# Side-chain swaps in an antibody Fv against a Coat F domain-containing protein

Target, a Coat F domain-containing protein from Paenibacillaceae (possibly one domain of it): MNHPKKGMNAMQSTQMQPLSSKELDYISDSISNEEMLIKQYAATAGVTQNQAVRQICEQHIQNHNHHMEILIQLLQQHQQYAPSQPQ

Starting Fv: VH: EVQLLESGGGLVQPGGSLRLSCAASGFTVGFLKMSWVRQAPGKGLEWVSSISIFGSVKYYADSVKGRFTISRDNSKNTLYLQMNSLRAEDTAVYYCARFPIQSLSGLWGEGVWGQGTTVTVSS VL: QAVLTQPASLSASPGASASLTCTLRSGINVGGNVIYWYQQKPGSPPQYLLRYLIDAYKQQGSGVPSRFSGSKDASANAGILLISGLQSEDEADYYCMIDDSNRYVFGGGTKLTVL

Modelled complex:
């Protein structure tokens, strides 16, 4: 939801406020954690002889990939609407 | 079009210093993990250093740790590598790179490499 | 011990297939690592080809022909780059890479010659 202040009008962005550098790093760390979990489930799926365990691991991989894509979209939206870095 | 252009290489004596620059266009470096990779003459690729998406974490190969410093200036959309206490084994072409190490989604899905800049460390 | 091992050279005929291996050191399982592949032609910087973890989690680089594909050989603890329908422009050096806890490691590279 847009903030109705004059400064927010100057940005002409969507309803999102700019994220701080710290918040963007936390999102980046979350993306890295999702990828780590994908890798761990893939390792388990590759060695297990239990088909049900393999299927559960592959489902988790898809779920974590979906979460990662949502986080990446958040970073892309921030970059798209954030002011350019001034000189 | 996304491009990376390295500069700052040259001839330097052992113990000397150089600062490499990597100017980016077509994207903002402040929102991406960026890396330096080098290639000695006739040799393979060697990762040197990386900087996190907003610069809070920096990573270094053991061979350069304590001598090299990665940084960036978002106002100039430029990545830097400060190289101190240079040795003959640091002689290489140095590439600036954006690796596709994140998700399958668009912004981080492509690898981009610069053209490289040559560093020669010789007496 | 090298973390990633690639054969130094490989030759194959036009129209044939080439299978380039990237073997991980004992103690690092290929199954849990995304294998990244790069192509480098003489006098040029490397270029990204693709990455592979499993069939459900892989990515082809933009503009990279579908005749390039990734896979793994679990019994050999190796990532594989398959190039089918070899063309003369495929003659190049090929590097694999992994992200080992935010430290990137490249293989030594394979020079592919297309005869």
């Amino acid at each position: 939801m847009n903030h109705p202040k004059k400064g927010m009008n100057a940005m002409q962005s969507t309803q999102m406020q700019p994220l701080s550098s710290k918040e963007l790093d936390y999102i980046s760390d979350s993306i890295s954690n999702e990828e780590m979990l994908i890798k761990q489930y893939a390792a388990t799926a590759g060695v297990t002889q239990n088909q049900a365990v393999r299927q559960i691991c592959e489902q988790h991989i898809q779920n974590h990939n979906h979460h990662m894509e949502i986080l990446i979209q958040l970073l892309q939206q921030h970059q798209q609407y954030a002011p350019s870095q001034p000189q | 079009e996304v491009q990376l252009l390295e500069s700052g290489g040259g001839l330097v004596q052992p113990g000397g210093s150089l600062r490499l620059s990597c100017a980016a266009s077509g994207f903002t470096v402040g929102f991406l993990k960026m890396s330096w990779v080098r290639q000695a003459p006739g040799k393979g690729l060697e990762w040197v250093s990386s900087i996190s998406i907003f610069g809070s974490v920096k990573y270094y190969a053991d061979s350069v740790k304590g001598r090299f410093t990665i940084s960036r200036d978002n106002s100039k959309n430029t990545l830097y590598l400060q190289m101190n206490s240079l040795r003959a084994e640091d002689t290489a072409v140095y590439y600036c790179a954006r690796f596709p190490i994140q998700s399958l989604s668009g912004l981080w899905g492509e690898g981009v490499w610069g053209q490289g800049t040559t560093v020669t460390v010789s007496s | 011990q090298a973390v990633l091992t690639q054969p130094a050279s490989l030759s194959a005929s036009p129209g044939a297939s080439a299978s380039l291996t990237c073997t991980l050191r004992s103690g690092i399982n290929v199954g849990g690592n995304v294998i990244y592949w790069y192509q480098q032609k003489p006098g040029s910087p490397p270029q990204y080809l693709l990455r592979y973890l499993i069939d459900a989690y892989k990515q082809q680089g933009s503009g990279v022909p579908s005749r390039f594909s990734g896979s793994k050989d679990a019994s050999a603890n190796a990532g594989i780059l398959l190039i089918s329908g070899l063309q003369s422009e495929d003659e190049a050096d090929y590097y694999c890479m992994i992200d080992d806890s935010n430290r990137y490691v490249f293989g030594g590279g394979t020079k592919l010659t297309v005869l």

The site is largely helical. The heavy chain (HC) starts out against Leu24, Asp25, Ser28 and the stretch from Met68 to Gln79, while the light chain (LC) meets Ile38, Ala42, Ile61, Asn65 and Met68. Binder residues carry HC or LC, and unprefixed residues belong to the target. Numbering is sequential along each chain.

Every structure and effect described here is computed, not measured. Each candidate is made from the running best and compared with it, and its swaps carry forward only where stated.

## LC G32Q

LC Gly32, in CDR-L1, grazes Lys39 and Ala43. With G32Q, the binder is expected to bind about as tightly. The glutamine rests against Ala43, and LC Ile54 picks up Ala42, but these contacts apparently add little.

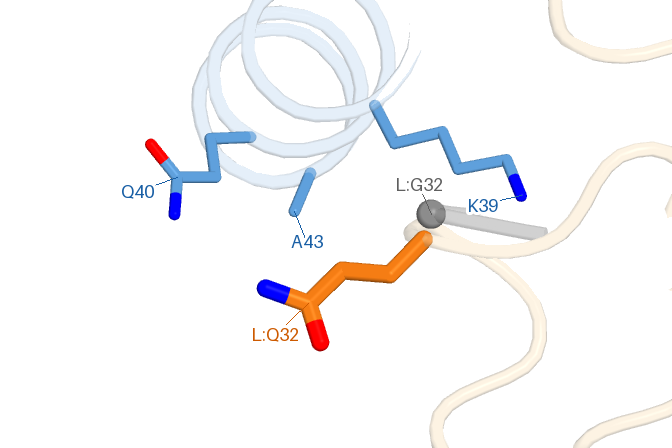
LC G32Q beside Lys39, Gln40 and Ala43, with the old side chain gray, the new one orange and target residues blue. The close-ups each come from a single predicted structure, whose polar contacts are dashed; the text counts only contacts that most of the models share.

## LC Y57R

LC Tyr57, in CDR-L2, lies against Ile38, Asn65 and Met68. The thing to know about Y57R is that it weakens the predicted interaction. The candidate cannot be placed reliably on the target. A flexible, charged arginine is probably a poor substitute for a ring on this largely nonpolar patch.

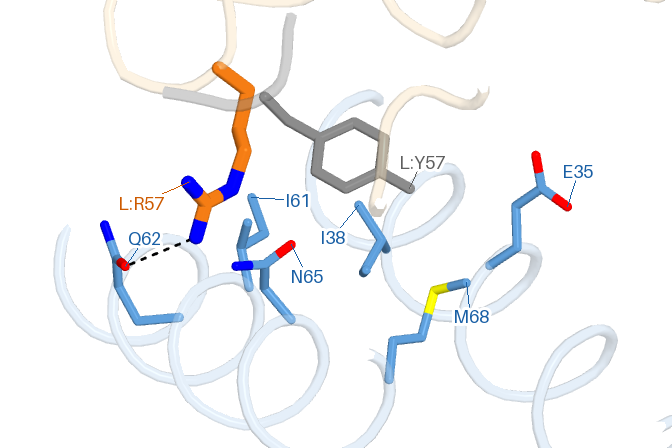
LC Y57R with nearby residues including Ile38, Ile61, Asn65 and Met68.

## HC V57K

HC Val57, in CDR-H2, has no consistent target contact. Once V57K is in the sequence, predicted affinity is higher, and this candidate becomes the running best.

The lysine just reaches Asp29. HC Phe31 gains Leu75 and HC Ser103 hydrogen-bonds to Asn65, while HC Ile53 leaves Ser28 and HC Trp108 leaves Leu75. A polar side chain, here a positive one, plausibly suits this acidic edge better than valine.

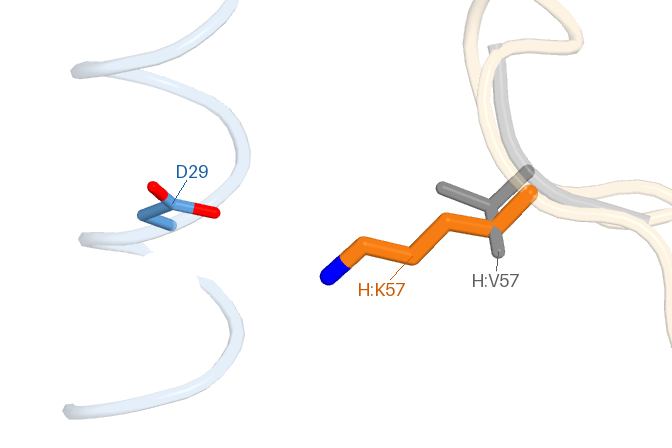
HC V57K near Asp29, with the old binder laid onto the new pose.

## HC F31L

HC Phe31, in CDR-H1, covers Leu75, His78 and Gln79. Binding is modelled for F31L, which neither helps nor hurts appreciably. The leucine keeps only Gln79, HC Gln102 gains Glu35, and HC Ser103 loses its bond to Asn65. The aromatic ring appears dispensable.

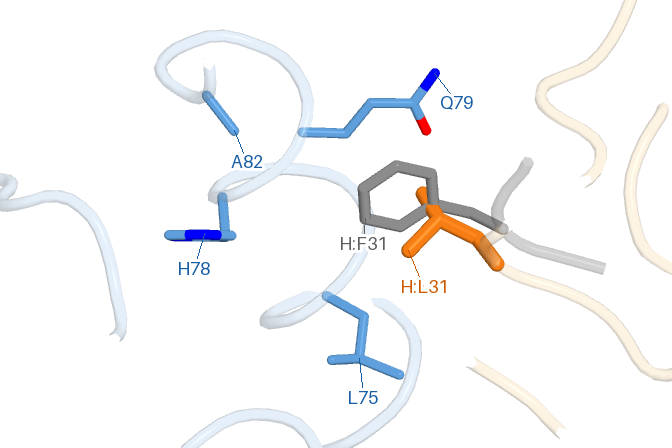
HC F31L beside Leu75, His78, Gln79 and Ala82.

## HC G55S + LC I54N

HC Gly55, in CDR-H2, makes no lasting contact, while LC Ile54, in CDR-L2, leans on Glu58. With both swaps, the binder is expected to bind far less tightly. No dependable pose emerges. Asparagine may remove useful nonpolar surface, or serine may strain a turn that needs glycine, but the pair does not separate these effects.

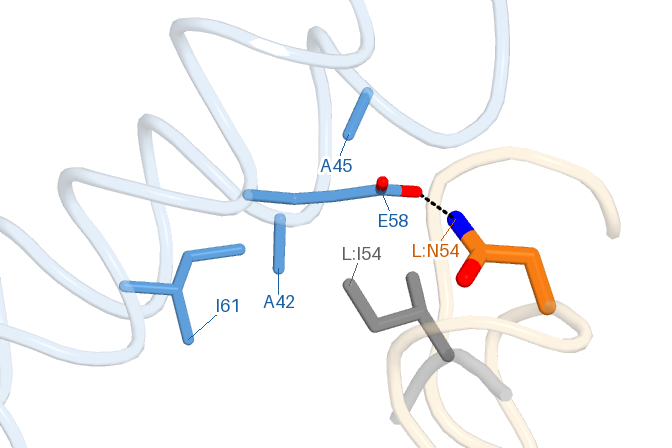
LC I54N with Ala42, Ala45, Glu58 and Ile61.

## HC S103R

HC Ser103, in CDR-H3, sits against Asn65 and hydrogen-bonds to it. S103R weakens the predicted interaction with the target. The arginine finds no stable partner, although HC Phe31 gains Ala82. It is probably too long for the space that serine occupies.

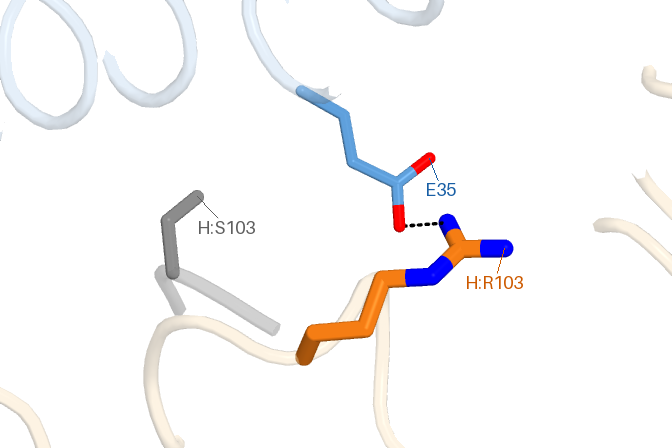
HC S103R near Glu35, with the old binder laid onto the new pose.

## HC W108I

HC Trp108, in CDR-H3, contacts Ile72 and Gln76, with a hydrogen bond to the latter. Once W108I is in the sequence, computed affinity is essentially unchanged. Isoleucine holds Ile72 but not Gln76, and the bond from HC Ser103 to Asn65 goes. Nonpolar contact may be enough here.

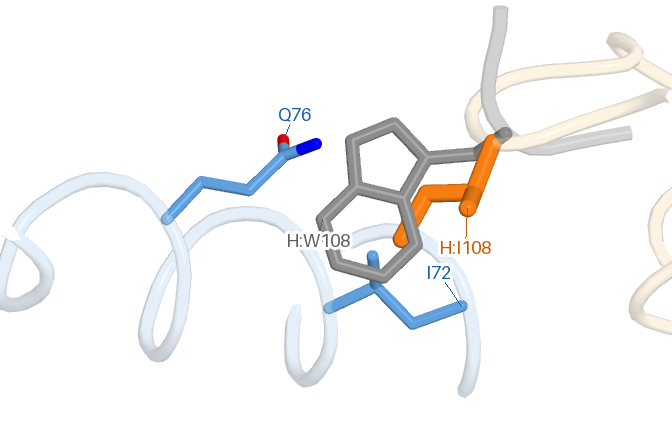
HC W108I beside Ile72 and Gln76.

## HC L104I + LC L53R

HC Leu104, in CDR-H3, touches Ile72, and LC Leu53, in CDR-L2, rests on Ala42. Binding is modelled for the pair, which hurts it badly. The placement of the Fv becomes uncertain. Forcing a charge against Ala42 is a plausible cause, though the branching of isoleucine could also disturb CDR-H3.

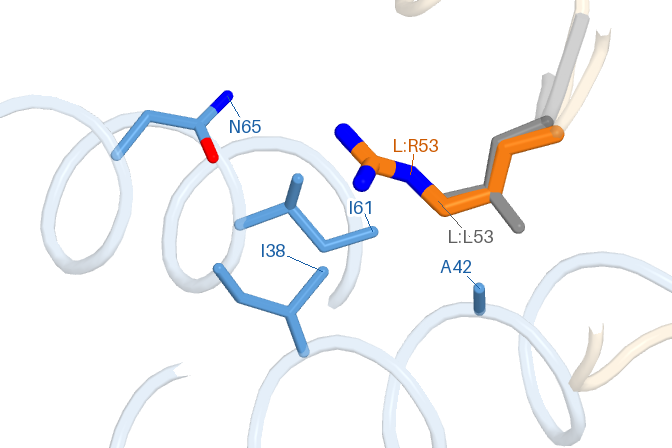
LC L53R with Ile38, Ala42, Ile61 and Asn65.

## LC I54L

LC Ile54 lies against Glu58 in the running best. With I54L, the binder is expected to bind less tightly. Leucine contacts Ala42 instead, and the backbone of LC Ala56 loses its hydrogen bond to Gln62, while HC Gln102 gains Glu35. Since size and polarity hardly change, isoleucine's shape probably helps seat CDR-L2.

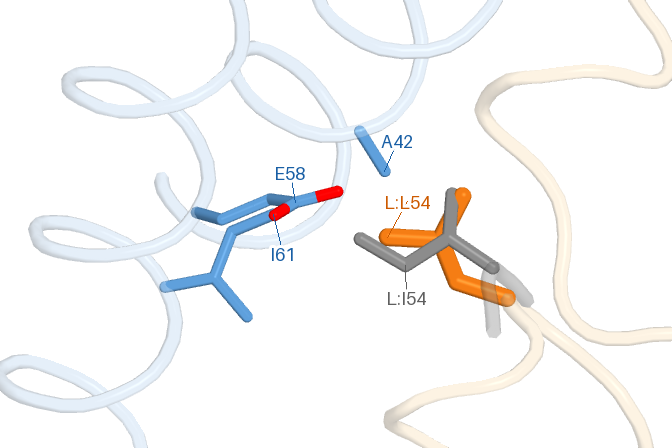
LC I54L among Ala42, Glu58 and Ile61.

## HC I101F + Q102L

In CDR-H3, HC Ile101 only brushes Ile72, and HC Gln102 skims Glu35, Ile38 and Lys39. The thing to know about I101F + Q102L is that it greatly strengthens the predicted interaction. Both swaps join HC V57K in the running best.

The phenylalanine spans Ile31 and Ile72, and the leucine lies along Glu35. HC Leu107 also gains Ile72, while HC Ser103 gives up its bond to Asn65. Turning loose contacts into close nonpolar packing likely explains the gain, though neither swap can be credited alone.

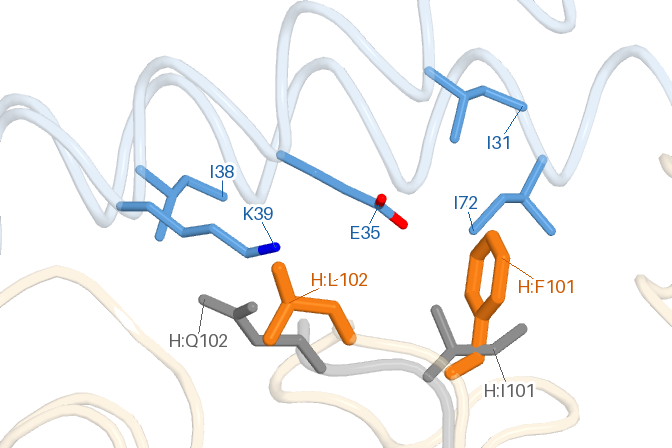
HC I101F + Q102L with Ile31, Glu35, Ile38, Lys39 and Ile72.

## LC L53D

LC Leu53 still rests on Ala42. Once L53D is in the sequence, predicted affinity is far lower. The candidate has no trustworthy pose. Burying a carboxylate against a nonpolar surface costs it its water, which suggests that this position needs a hydrophobic side chain. The earlier pair containing LC L53R fits that reading.

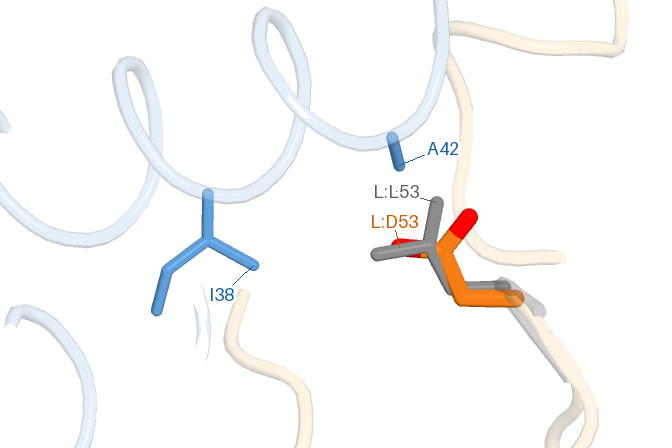
LC L53D beside Ile38 and Ala42, with the candidate laid onto the earlier design's pose.

## HC F54G

HC Phe54, in CDR-H2, presses against Leu24 and Leu75. Binding is modelled for F54G, which helps, and the swap enters the running best.

Glycine only grazes Leu24 and Asp25, but HC Phe31 now reaches Leu24 and His78, and HC Leu107 reaches Gln73. Removing the ring may let neighbouring loops settle closer, or glycine may allow a more comfortable turn.

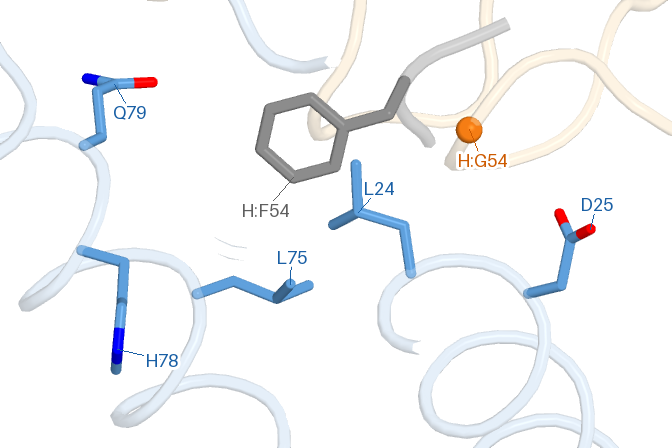
HC F54G with Leu24, Asp25, Leu75, His78 and Gln79.

## LC G32E

LC Gly32 remains at the fringe of Lys39 and Ala43. With G32E, the binder is expected to bind about as tightly. Glutamate is equally peripheral and forms no salt bridge with Lys39. HC Thr28 bonds to the Gln79 backbone and HC Phe31 adds Leu19 and Ala82, while LC Ala56 loses its bond to Gln62. Like glutamine here, glutamate probably stays mostly in solvent.

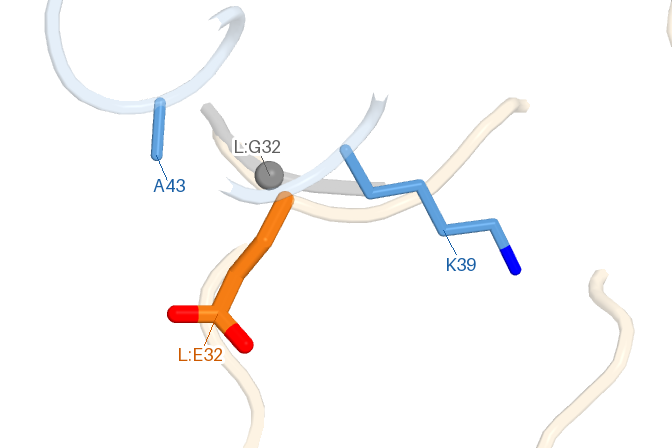
LC G32E near Lys39 and Ala43.

## LC G31Y

LC Gly31, in CDR-L1, lightly touches Ala42 and Ala43. G31Y leaves the predicted interaction about where it is. Tyrosine reaches Gly46 and Val47, and HC Thr28 and HC Phe31 make the same gains as in the previous candidate, but HC Trp108 loses Ile72. These changes may offset one another.

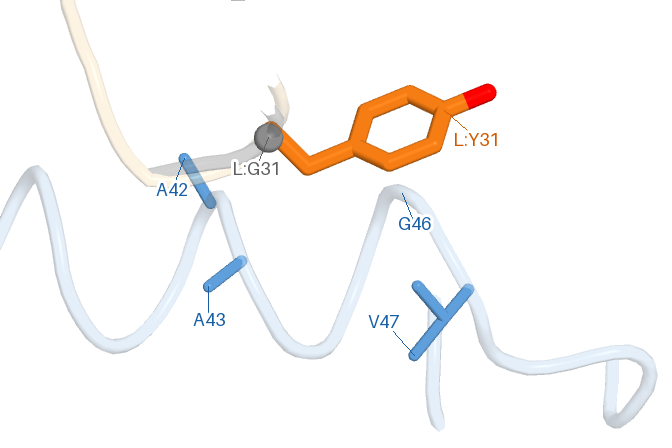
LC G31Y with Ala42, Ala43, Gly46 and Val47.

## HC F31I + K57N

HC Phe31 covers Leu24, Leu75, His78 and Gln79, and HC Lys57 now forms a salt bridge with Asp29. Once F31I + K57N is in the sequence, computed affinity is about the same.

Isoleucine trades His78 for Ala82, and asparagine has no regular partner. HC Gly54, HC Lys58 and HC Arg72 gain hydrogen bonds to the terminal Gln87. These may compensate for the salt bridge, or the bridge may contribute little.

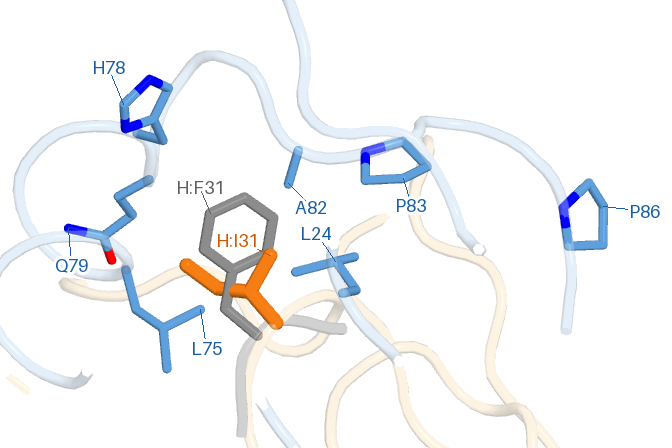
HC F31I with residues including Leu24, Leu75, His78, Gln79 and Ala82.

## HC G30Y

HC Gly30, in CDR-H1, just reaches Leu24. Binding is modelled for G30Y, which makes no clear difference. Tyrosine lies against Leu24, Pro83 and Gln87, and hydrogen-bonds to Gln87. The target's tail may be too mobile for contacts there to pay off.

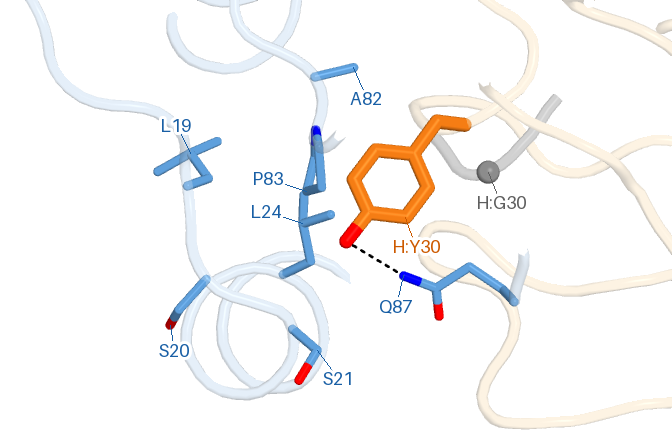
HC G30Y with residues including Leu24, Pro83 and Gln87.

## LC A56S

LC Ala56, in CDR-L2, touches Glu58 and bonds to Gln62 through its backbone. With A56S, the binder is expected to bind about as tightly. Serine keeps that bond, and LC Ile54 takes over the Glu58 contact. The backbone seems to matter more than the choice of small side chain.

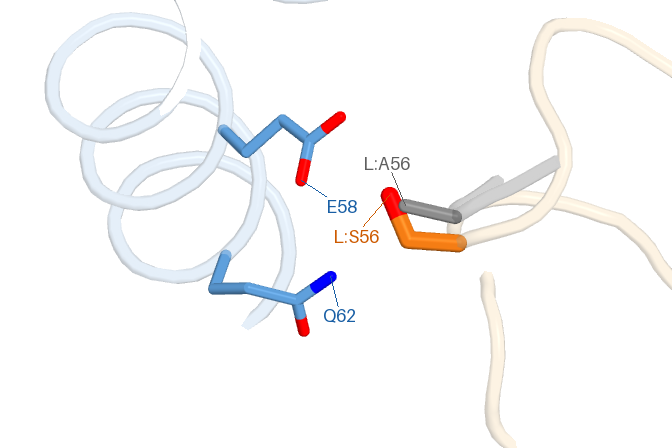
LC A56S beside Glu58 and Gln62.

## HC F54G + V57K + I101F + Q102L

The best design overall carries these swaps and the starting LC. It is predicted to bind far better than the start, and its interface is modelled with confidence.

Final Fv: VH: EVQLLESGGGLVQPGGSLRLSCAASGFTVGFLKMSWVRQAPGKGLEWVSSISIGGSKKYYADSVKGRFTISRDNSKNTLYLQMNSLRAEDTAVYYCARFPFLSLSGLWGEGVWGQGTTVTVSS VL: QAVLTQPASLSASPGASASLTCTLRSGINVGGNVIYWYQQKPGSPPQYLLRYLIDAYKQQGSGVPSRFSGSKDASANAGILLISGLQSEDEADYYCMIDDSNRYVFGGGTKLTVL

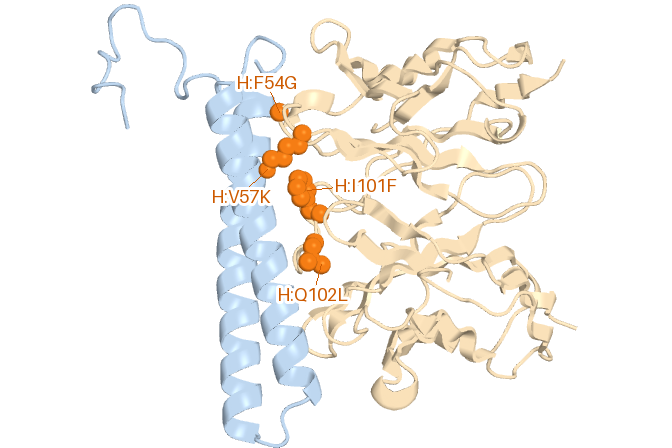
The whole final complex, with the target pale blue, the binder pale orange and side chains that differ from the start as orange spheres.

## What this target wants from a binder

The predictions favor a hydrophobic CDR-H3, with HC Phe101 on Ile31 and Ile72 paired with HC Leu102 along Glu35. HC Leu107 and HC Trp108 also cover Ile72, though isoleucine can replace the tryptophan. HC Leu104 and HC Ser105 add backbone hydrogen bonds to Glu69, and small HC Ser103 is preferred to arginine.

In CDR-L2, they favor keeping LC Leu53, LC Ile54 and LC Tyr57 over the patch formed by Ile38, Ala42 and Ile61, along with the backbone bond from LC Ala56 to Gln62. Avoid charge at LC 53 and LC 57, and treat even conservative swaps at LC 54 with caution.

Near Leu24 and Asp29, they favor glycine over phenylalanine at HC 54 and lysine over valine at HC 57, although the salt bridge is not shown to be essential. HC 31 tolerates other sizeable nonpolar side chains. The larger residues tried at HC 30, LC 31 and LC 32 bring no predicted gain, even where they add contacts.